The target here is a nitrite reductase from Cytophagales, and the sequence shown may be just one domain of it. The binder is a 77-residue minibinder. No binding result below was measured at a bench: every one is a model's output, and so are the structures.

Target: MSKKYTLGANREGAINLLPDGIIKLVQVGSTKVCLVRMAEAVYAFQHLCPHQAASLYEGKVNGMGQVICPLHHYRFDMKTGDVMSGTCPDLKTFPAKLTEEGIVIYI
Starting design: SRIERKIKRIGELYDYVEGKGKMEYVAKGDSARLAVNSSKGHYGFLAQAETPEEFEEALDEVIAELERKKREKEAAQ

Predicted structure:
């Protein structure tokens, strides 16, 4: 069962906490989650790459909405979690969206 | 209050470990949340709960992780 979390005090605060195209690792309780904002879209996904557990926040995001693992450059769709290059398990993602209250994440 | 002191402690720890951060704190009735992050830091923290007791526990979890990072930084010096 997921819980609702809100990052930031409001929309503008949340945008300032999560600059466009930057991967941030955020600790929420005992869980660590990567967050990426691309314009109005927000993506949340697991910290460690499914391939060999590299830290995804040290990777990069491209203009196609994919996160690129820093170790072997596996690409994952940040919306669906689908592996786009390479052979490994899909990326676990969490629902997230930008709202007037801040960035809402269900973990 | 204990909660206010812990929030201040988190800010000090975060600035030491991750560099100058920005905190956003919201309290509505019994519910509260605190986010701390920086434009150049690698890590952010979110403490959120529906009661003051649970919120203080969430703040303690953030403090514990920041204290751990502080020890790691000092050991590398």
């Amino acid at each position: 069962m997921s819980k609702k979390y809100t990052l930031g005090a409001n929309r503008e605060g949340a945008i300032n906490l999560l600059p466009d195209g930057i991967i941030k690792l955020v600790q929420v309780g005992s869980t660590k989650v990567c967050l990426v904002r691309m314009a109005e879209a927000v993506y949340a996904f697991q910290h460690l790459c499914p391939h060999q557990a590299a830290s995804l926040y040290e990777g990069k995001v491209n203009g196609m909405g994919q996160v690129i693992c820093p170790l072997h450059h596996y690409r994952f769709d940040m919306k669906t979690g689908d592996v786009m290059s390479g052979t490994c398990p899909d990326l676990k993602t969490f629902p997230a969206k930008l709202t007037e209250e801040g960035i809402v994440i269900y973990i | 209050s204990r909660i206010e002191r812990k929030i201040k402690r988190i800010g000090e720890l975060y600035d030491y470990v991750e560099g100058k951060g920005k905190m956003e704190y919201v309290a509505k009735g019994d519910s509260a949340r605190l986010a701390v992050n920086s434009s150049k830091g690698h890590y952010g923290f979110l403490a959120q709960a529906e009661t003051p007791e649970e919120f203080e526990e969430a703040l303690d979890e953030v403090i514990a992780e920041l204290e751990r990072k502080k020890r790691e930084k000092e050991a590398a010096q």

The starting design lays its three strands against the target, mostly along target strand residues Lys4 to Leu7 and Lys24 to Val28, with help from its second helix. On binder strand 1, Glu24 hydrogen-bonds through its side chain to the backbone of the target's Ala9, and Val26 packs on the same alanine. On strand 2, the side chain of Arg33 reaches backbone at the target's Thr6, Gly8 and Glu101, while Asn37 does the same at Leu17. The loop after it (Ser38, Gly41, His42) bonds through its own backbone to the target's Lys24 and Leu25. Strand 3, from Tyr43 to Gln48, pairs with the target's strand at Leu25 and Gln27. On helix 2, Glu65 forms a salt bridge with the target's Lys32. Each variant below is built on the best design so far, which I'll call the incumbent.

The first variant is E24K/L46F. Glu24 has the contacts just described and also touches the target's Gly13. Leu46, mid-strand 3, packs on the target's Tyr5, Thr6 and Val28 and pairs backbone to backbone with Gln27. E24K/L46F is predicted to weaken binding to the target, by a large margin, so the incumbent stays. The model gives no trustworthy placement, so new contacts can't be read. One possible reason is the reversed charge at 24, though the larger Phe46 could be equally to blame.

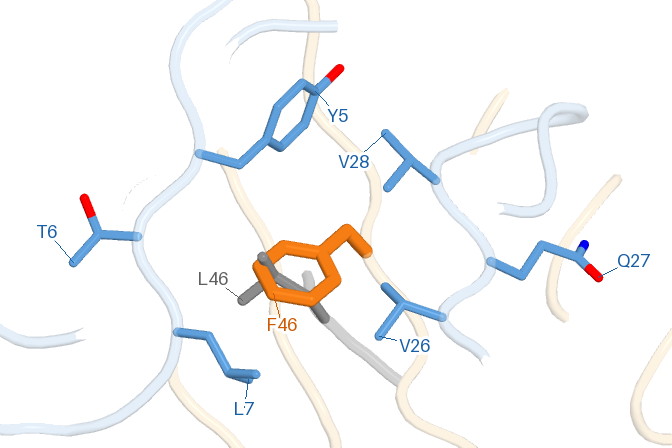
Close-up of L46F, with the old side chain in gray, the new one in orange and target residues, including Tyr5, Thr6 and Val28, in blue. Only one of the repeated predictions is pictured each time, with dashes for its possible hydrogen bonds; the text counts only contacts that most of the models share.

Next comes N37W/Y43I. Asn37 hydrogen-bonds to the backbone of the target's Leu17 and packs on Leu17 and Lys24. Tyr43, at the start of strand 3, packs on the target's Leu25 and Tyr57 and hydrogen-bonds to Tyr57. The N37W/Y43I substitution is predicted to enhance affinity for the target, a plain gain, and becomes the incumbent. Trp37 now packs on the target's Leu7 and Leu17, and Ile43 keeps Leu25 but drops Tyr57. Arg33 also loses its bond to Glu101. A large hydrophobic side chain probably suits those leucines better than a small polar one, but the two swaps aren't separated.

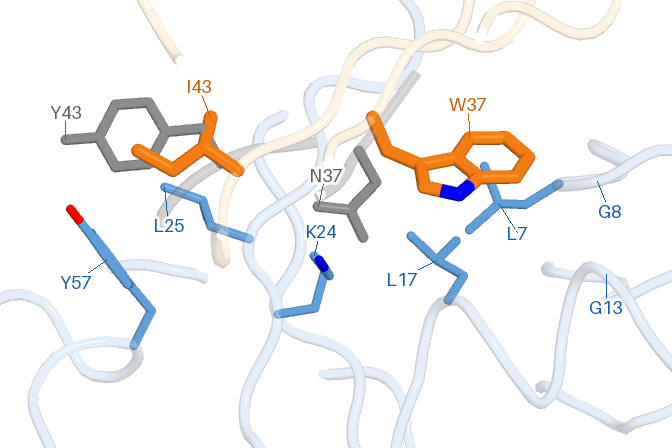
Close-up of N37W and Y43I, with the target's Leu7, Leu17, Leu25 and Tyr57 among the residues drawn.

The next variant is E24D/H42P/I43T/P52D. Glu24 still bonds to Ala9's backbone and now packs on the target's Gly8 and Ala9. His42 pairs by backbone with Leu25 and packs on Tyr57, Ile43 packs on Leu25, and Pro52, on helix 2, has no steady contact with the target. Entry E24D/H42P/I43T/P52D — predicted effect: strongly unfavorable for binding. The incumbent is kept. The predicted complex is too uncertain to show what replaced those contacts. Asp is shorter than Glu and Thr more polar than Ile, so either could cost something, but nothing here isolates a culprit.

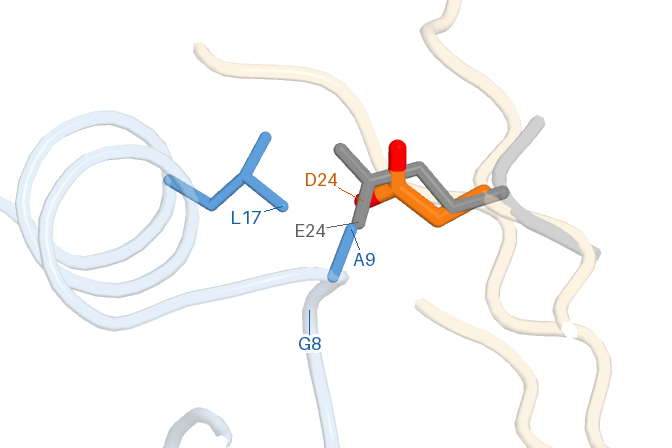
Close-up of E24D, with the target's Gly8, Ala9 and Leu17 drawn.

Now R33E/A35G/W37M/E65K. Arg33 holds the backbone of the target's Thr6 and Gly8 and packs on Thr6. Ala35, also on strand 2, only grazes Leu7 and Gly8. Trp37 covers Leu7 and Leu17, and Glu65 packs on Gln27 besides its salt bridge with Lys32. Under the R33E/A35G/W37M/E65K variant, interaction with the target is predicted to be heavily disfavoured, and the incumbent carries on. Again the model commits to no arrangement. A likely contributor is E65K, which would set a positive charge near the target's positive Lys32, but the other three swaps may matter as much.

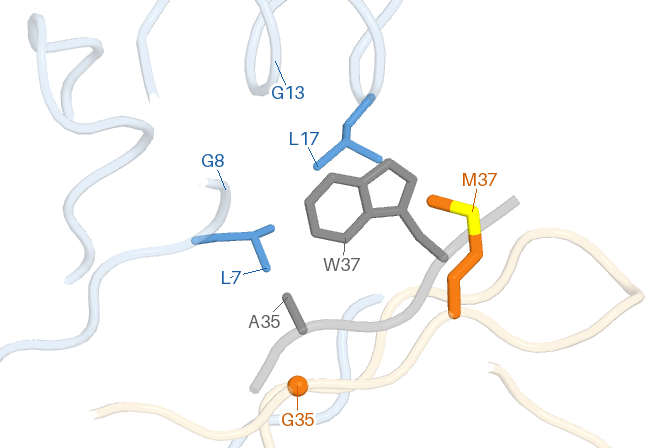
Close-up of W37M and A35G, with the target's Leu7, Gly8, Gly13 and Leu17 drawn.

W37V/H42R/G44L/E61N changes strand 2, the loop, strand 3 and helix 2 together. Trp37 packs on the target's Leu7 and Leu17, and His42 pairs with Leu25 and packs on Tyr57. Gly44 has no side chain to offer but pairs by backbone with Leu25 and Gln27. Glu61 makes only passing contact with Gln27, Gly29 and Ser30. For binding to the target, W37V/H42R/G44L/E61N is predicted to be severely detrimental, so it isn't carried forward. No dependable set of contacts comes out of the model. Val is much smaller than Trp and would probably cover less of the leucines, though that is one candidate among four.

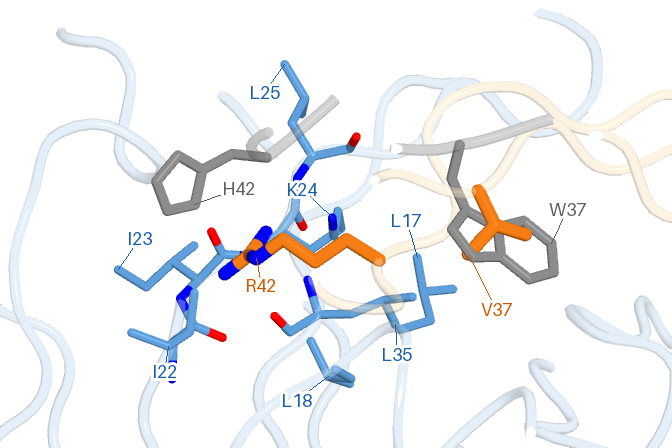
Close-up of W37V and H42R, with the variant laid onto the earlier design's pose and the target's Leu17, Lys24 and Leu25 among the residues drawn.

E24Q/R33Q removes the charge from both residues while leaving them polar. Glu24 bonds to the backbone of the target's Ala9, and Arg33 to that of Thr6 and Gly8. E24Q/R33Q is predicted to weaken binding to the target, plainly but not drastically, and the incumbent remains. Gln24 still packs on Ala9 but loses its hydrogen bond. Gln33 keeps the one to Thr6 and loses Gly8, and nearby Gln48 lets go of Thr6's backbone. Neutral side chains may simply make weaker hydrogen bonds here than charged ones, and the pair can't be split.

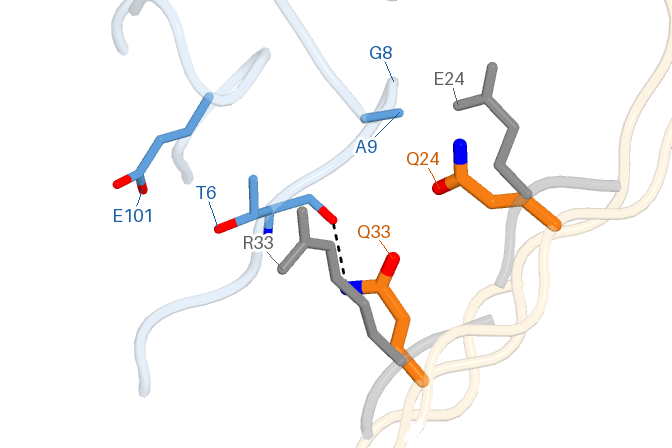
Close-up of E24Q and R33Q, with the target's Thr6, Gly8, Ala9 and Glu101 drawn.

F45I is a single swap in the middle of strand 3, where Phe45 packs on the target's Gln27. The F45I substitution is predicted to reduce affinity for the target by a large margin, so Phe45 stays. The new side chain's position isn't modelled with any confidence. Ile is hydrophobic too but lacks the flat aromatic ring, which may be what matters. Still, one contact with Gln27 doesn't fully explain so big a drop.

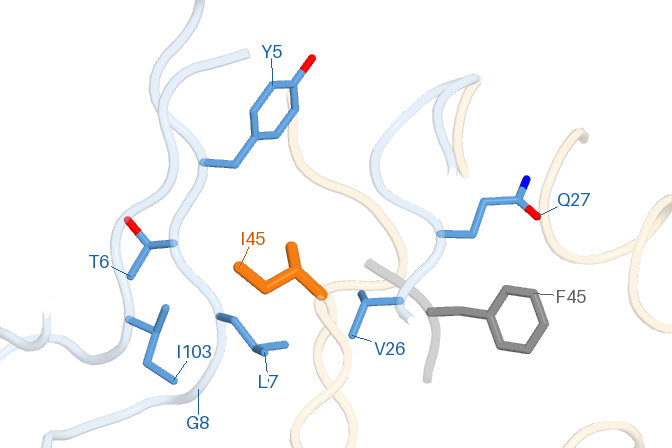
Close-up of F45I, with the variant laid onto the earlier design's pose and target residues including Tyr5, Val26 and Gln27 drawn.

I43D/G44Y/F45Y/E65N rewrites the front of strand 3 and one helix position. Ile43 packs on the target's Leu25, Gly44 pairs by backbone with Leu25 and Gln27, Phe45 packs on Gln27, and Glu65 packs on Gln27 and pairs its charge with Lys32. Entry I43D/G44Y/F45Y/E65N — predicted effect: very unfavorable for binding. The incumbent holds. No reliable pose means no new contacts to compare. A charged Asp facing the hydrophobic Leu25 is a plausible problem, but with four swaps at once it is only a suspicion.

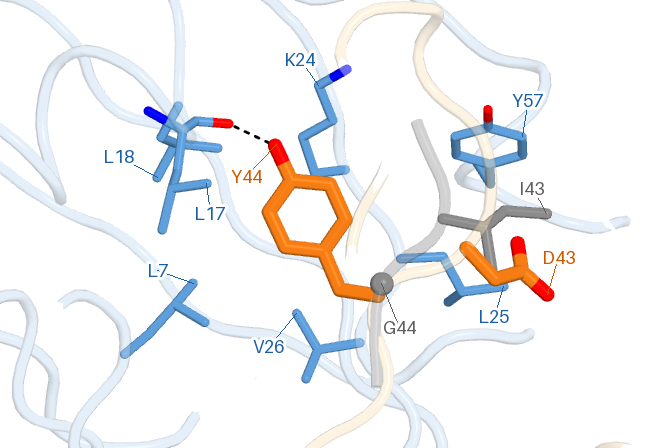
Close-up of G44Y and I43D, with the target's Leu17, Lys24, Leu25 and Tyr57 among the residues drawn.

I43V trims one carbon from the side chain that packs on the target's Leu25. Under the I43V variant, interaction with the target is predicted to be essentially unaffected, and the incumbent keeps its Ile. Val43 is modelled against the target's Tyr57 instead of Leu25. Both side chains are compact and hydrophobic, and this spot probably tolerates either.

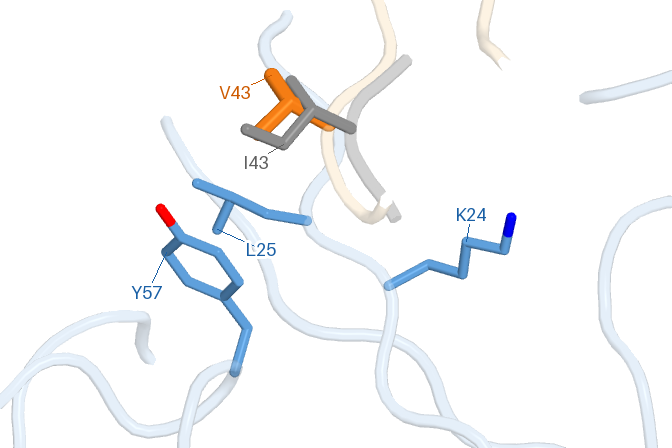
Close-up of I43V, with the target's Lys24, Leu25 and Tyr57 drawn.

S1N/H42I/I43Y/A64E mixes two interface positions with two outside it. Ser1, at the chain's start, and Ala64, on helix 2, have no steady contact with the target. His42 pairs with Leu25 and packs on Tyr57, and Ile43 packs on Leu25. For binding to the target, S1N/H42I/I43Y/A64E is predicted to be detrimental, to a moderate degree, and the incumbent stands. Ile42 keeps the backbone pairing and Tyr57 and adds Lys24, Tyr43 still packs on Leu25, and the other two remain without contacts. Nothing in that list explains the drop.

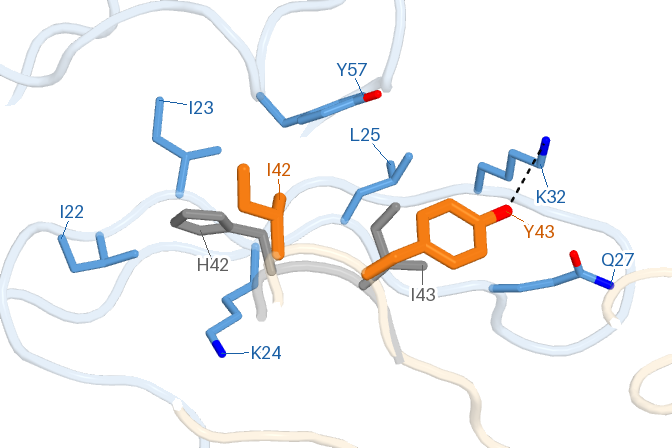
Close-up of H42I and I43Y, with the target's Lys24, Leu25 and Tyr57 among the residues drawn.

G44I gives a side chain to a strand 3 position that so far touches the target only through backbone pairing with Leu25 and Gln27. G44I is predicted to strengthen binding to the target, a plain gain, and becomes the incumbent. The pairing survives, and Ile44 now packs on the target's Leu17, Lys24 and Val26. Leu46 picks up Leu7 while Trp37 gives it up. Since this is a lone swap, the gain is its own, probably because hydrophobic bulk now covers surface that glycine left bare.

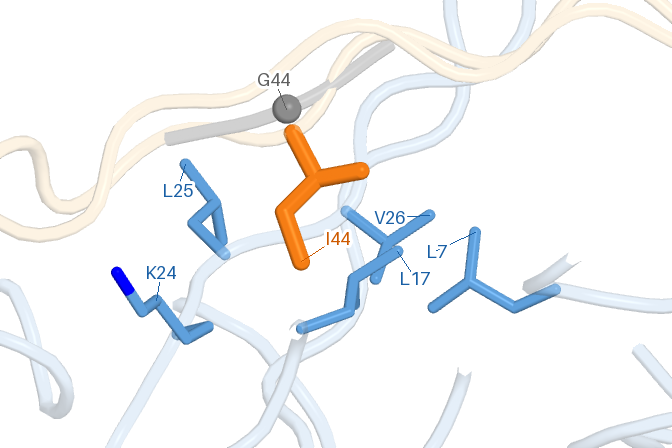
Close-up of G44I, with the target's Leu7, Leu17, Lys24, Leu25 and Val26 drawn.

R33T tests strand 2 by itself. Arg33 bonds to the backbone of the target's Thr6 and Gly8 and packs on Thr6. The R33T substitution is predicted to reduce affinity for the target, a plain loss, so Arg33 stays. Thr33 has no steady contact left. Gln48 gains a hydrogen bond to Thr6, but Glu24 loses its bond to Ala9 and its packing on Gly8, and Val26 also comes off Ala9. Thr is short and uncharged, and probably too small to do the arginine's job.

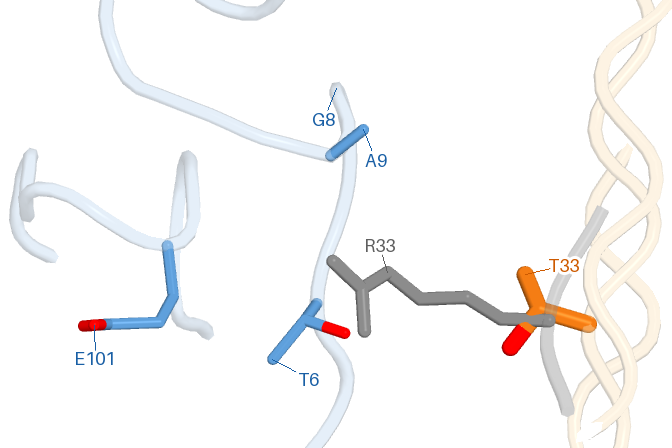
Close-up of R33T, with the target's Thr6, Gly8, Ala9 and Glu101 drawn.

E4A/K20E/W37N/H42W pairs two swaps away from the interface with two inside it. Glu4, on helix 1, and Lys20, in a loop, have no steady contact with the target. Trp37 packs on Leu17, and His42 pairs with Leu25 and packs on Tyr57. Entry E4A/K20E/W37N/H42W — predicted effect: markedly unfavorable for binding. The incumbent is unchanged. The binder shifts on the target: Asn37 only brushes Leu17, Trp42 packs on Leu25 and Tyr57, and Ser38 and Gly41 lose their bonds to Lys24. A new salt bridge from the binder's Lys28 to the target's Glu101 doesn't make up for it. Small, polar Asn probably covers Leu17 poorly, but H42W may share the blame.

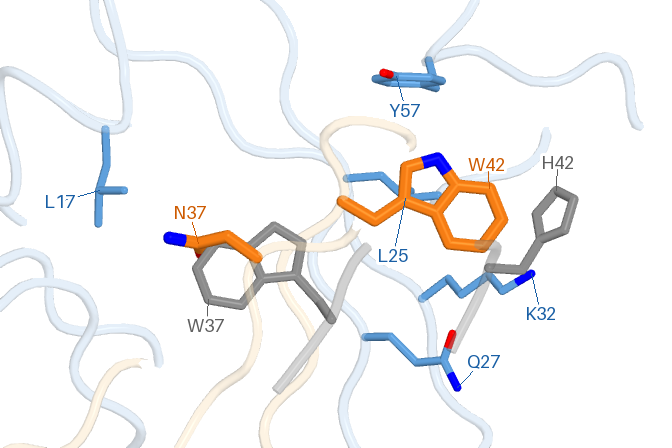
Close-up of H42W and W37N, with the old binder laid onto the new pose and the target's Leu17, Leu25, Gln27, Lys32 and Tyr57 drawn.

S38T adds one methyl group in the loop after strand 2, where Ser38 bonds through its backbone to the target's Lys24. Under the S38T variant, interaction with the target is predicted to be severely disfavoured, and the incumbent keeps its serine. Thr38 loses that bond and the whole pose moves. Gly41 loses Lys24, His42 loses its backbone pairing with Leu25, and Glu24 trades Ala9's backbone for Gly8's. The extra bulk may not fit here, though the contacts show the shift and not its cause.

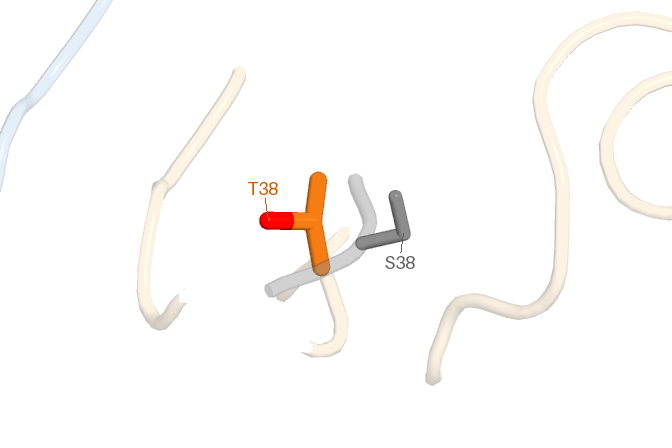
Close-up of S38T, with the old binder laid onto the new pose and no target residue near enough to be drawn.

E24D/R33E alters the two charged residues on strands 1 and 2. Glu24 bonds to the backbone of the target's Ala9, and Arg33 to that of Thr6 and Gly8. For binding to the target, E24D/R33E is predicted to be highly detrimental, and the incumbent remains. Asp24 just grazes Gly8, Glu33 just grazes Thr6, and all of those hydrogen bonds are gone. Leu46 does gain Val26. A shorter acid at 24 and a reversed charge at 33 are both reasonable suspects.

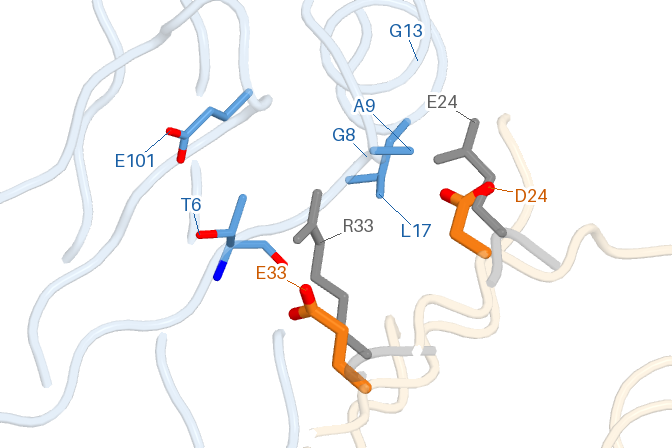
Close-up of R33E and E24D, with the target's Thr6, Gly8, Ala9 and Glu101 among the residues drawn.

G41S/H42P works on the loop leading into strand 3. Gly41 bonds through its backbone to the target's Lys24, and His42 pairs by backbone with Leu25 and packs on Tyr57. G41S/H42P is predicted to strengthen binding to the target, a plain gain, and is carried forward as the incumbent. Ser41 and Pro42 keep all of those contacts, and Ile43 now packs on Tyr57 as well. That extra hydrophobic contact may help, but it is a small change, and the two swaps can't be told apart.

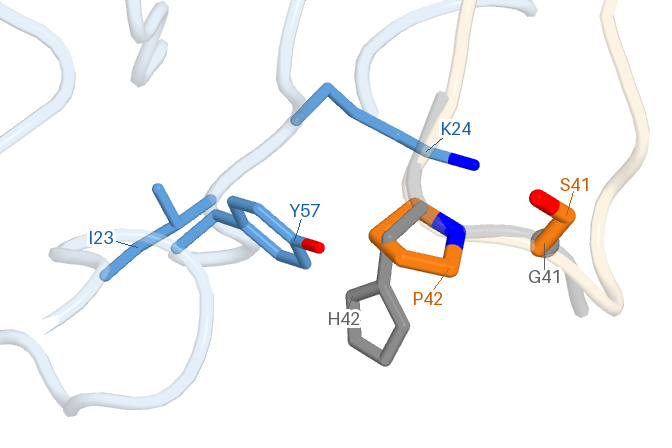
Close-up of H42P and G41S, with the target's Ile23, Lys24 and Tyr57 drawn.

R33Q/S38G/S39D/F45Q spans strand 2, the loop and strand 3. Arg33 bonds to the backbone of the target's Thr6 and Gly8, Ser38 bonds by backbone to Lys24, Ser39 brushes Lys24, and Phe45 packs on Gln27. The R33Q/S38G/S39D/F45Q substitution is predicted to reduce affinity for the target drastically, so the incumbent stays. All four new residues make only fleeting contact, Val26 comes off Ala9, and Ile43 comes off Tyr57. Swapping aromatic Phe45 for polar Gln probably hurts, but its share can't be measured here.

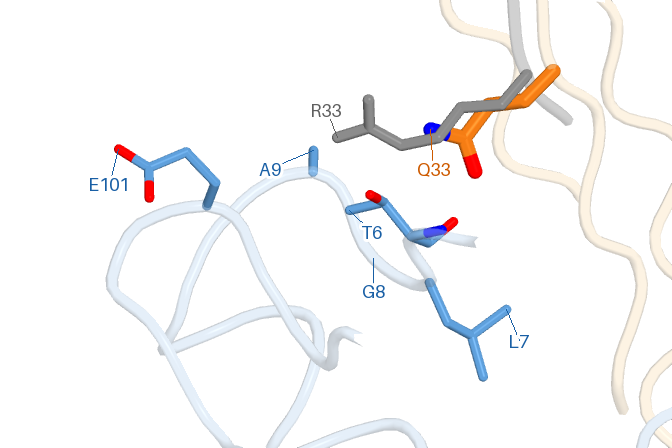
Close-up of R33Q, with the target's Thr6, Leu7, Gly8, Ala9 and Glu101 drawn.

I7K/G21A/S39K/A64E sits almost wholly off the interface. Ile7 (helix 1), Gly21 (loop) and Ala64 (helix 2) have no steady contact with the target, and Ser39 only brushes Lys24. Entry I7K/G21A/S39K/A64E — predicted effect: favorable for binding, a plain gain, and it becomes the incumbent. None of the four new residues holds a steady contact, and Ile44 even loses Leu17. The contacts don't explain the improvement, and no single swap can claim it.

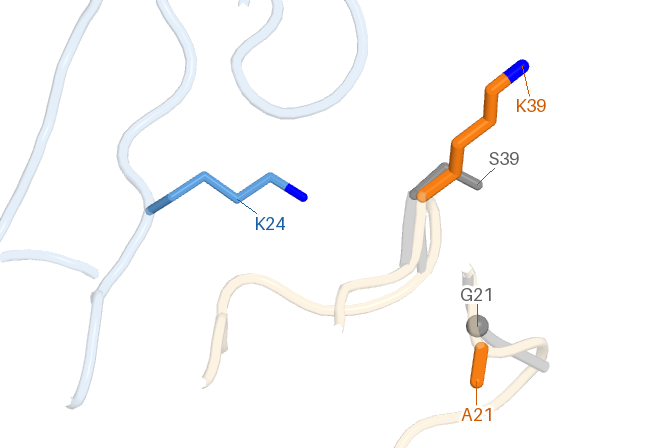
Close-up of S39K and G21A, with the target's Lys24 drawn.

That variant is the best design overall, and it is predicted to bind far better than the starting one.

Final design: SRIERKKKRIGELYDYVEGKAKMEYVAKGDSARLAVWSKKSPIIFLAQAETPEEFEEALDEVIEELERKKREKEAAQ

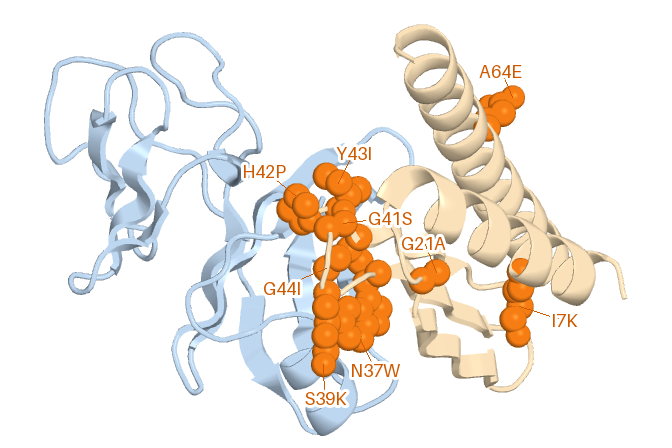
The whole final complex, with the target in pale blue, the binder in pale orange and the side chains that differ from the start as orange spheres.

So what does this target want from a binder? The predictions favor a strand 3 that pairs with the target's Leu25 and Gln27 and carries hydrophobic side chains. Position 44 has the clearest case, since Ile beat Gly there on its own. Position 43 takes Ile or Val about equally, and the sets that put Thr, Asp or Tyr there all fell. Keep Phe at 45: Ile alone cost a lot, and the sets with Tyr or Gln also failed. Leu46 is worth keeping, but its only test came alongside E24K.

On strand 2, Arg33 looks important. Thr alone lowered the prediction, and Gln and Glu fell in company. Trp at 37 arrived in a winning pair, and Met, Val and Asn each fell within larger sets, so a big aromatic over Leu17 is the sensible bet. On strand 1, Glu24 is favored for its bond to Ala9's backbone. Lys, Gln and Asp all did worse, though never alone.

In the loop, leave Ser38 be, since even Thr was badly received. Ser41 with Pro42 is favored as a pair, although Pro42 also appeared in a set that failed. On helix 2, an acid at 65 makes sense near the target's Lys32, and both sets that removed it fell.

Avoid reversing charge at 24, 33 or 65, putting polar residues at 37 or 45, and adding bulk at 38. Swaps away from the interface can matter too: Lys7, Ala21, Lys39 and Glu64 helped as a group, for reasons the contacts don't show.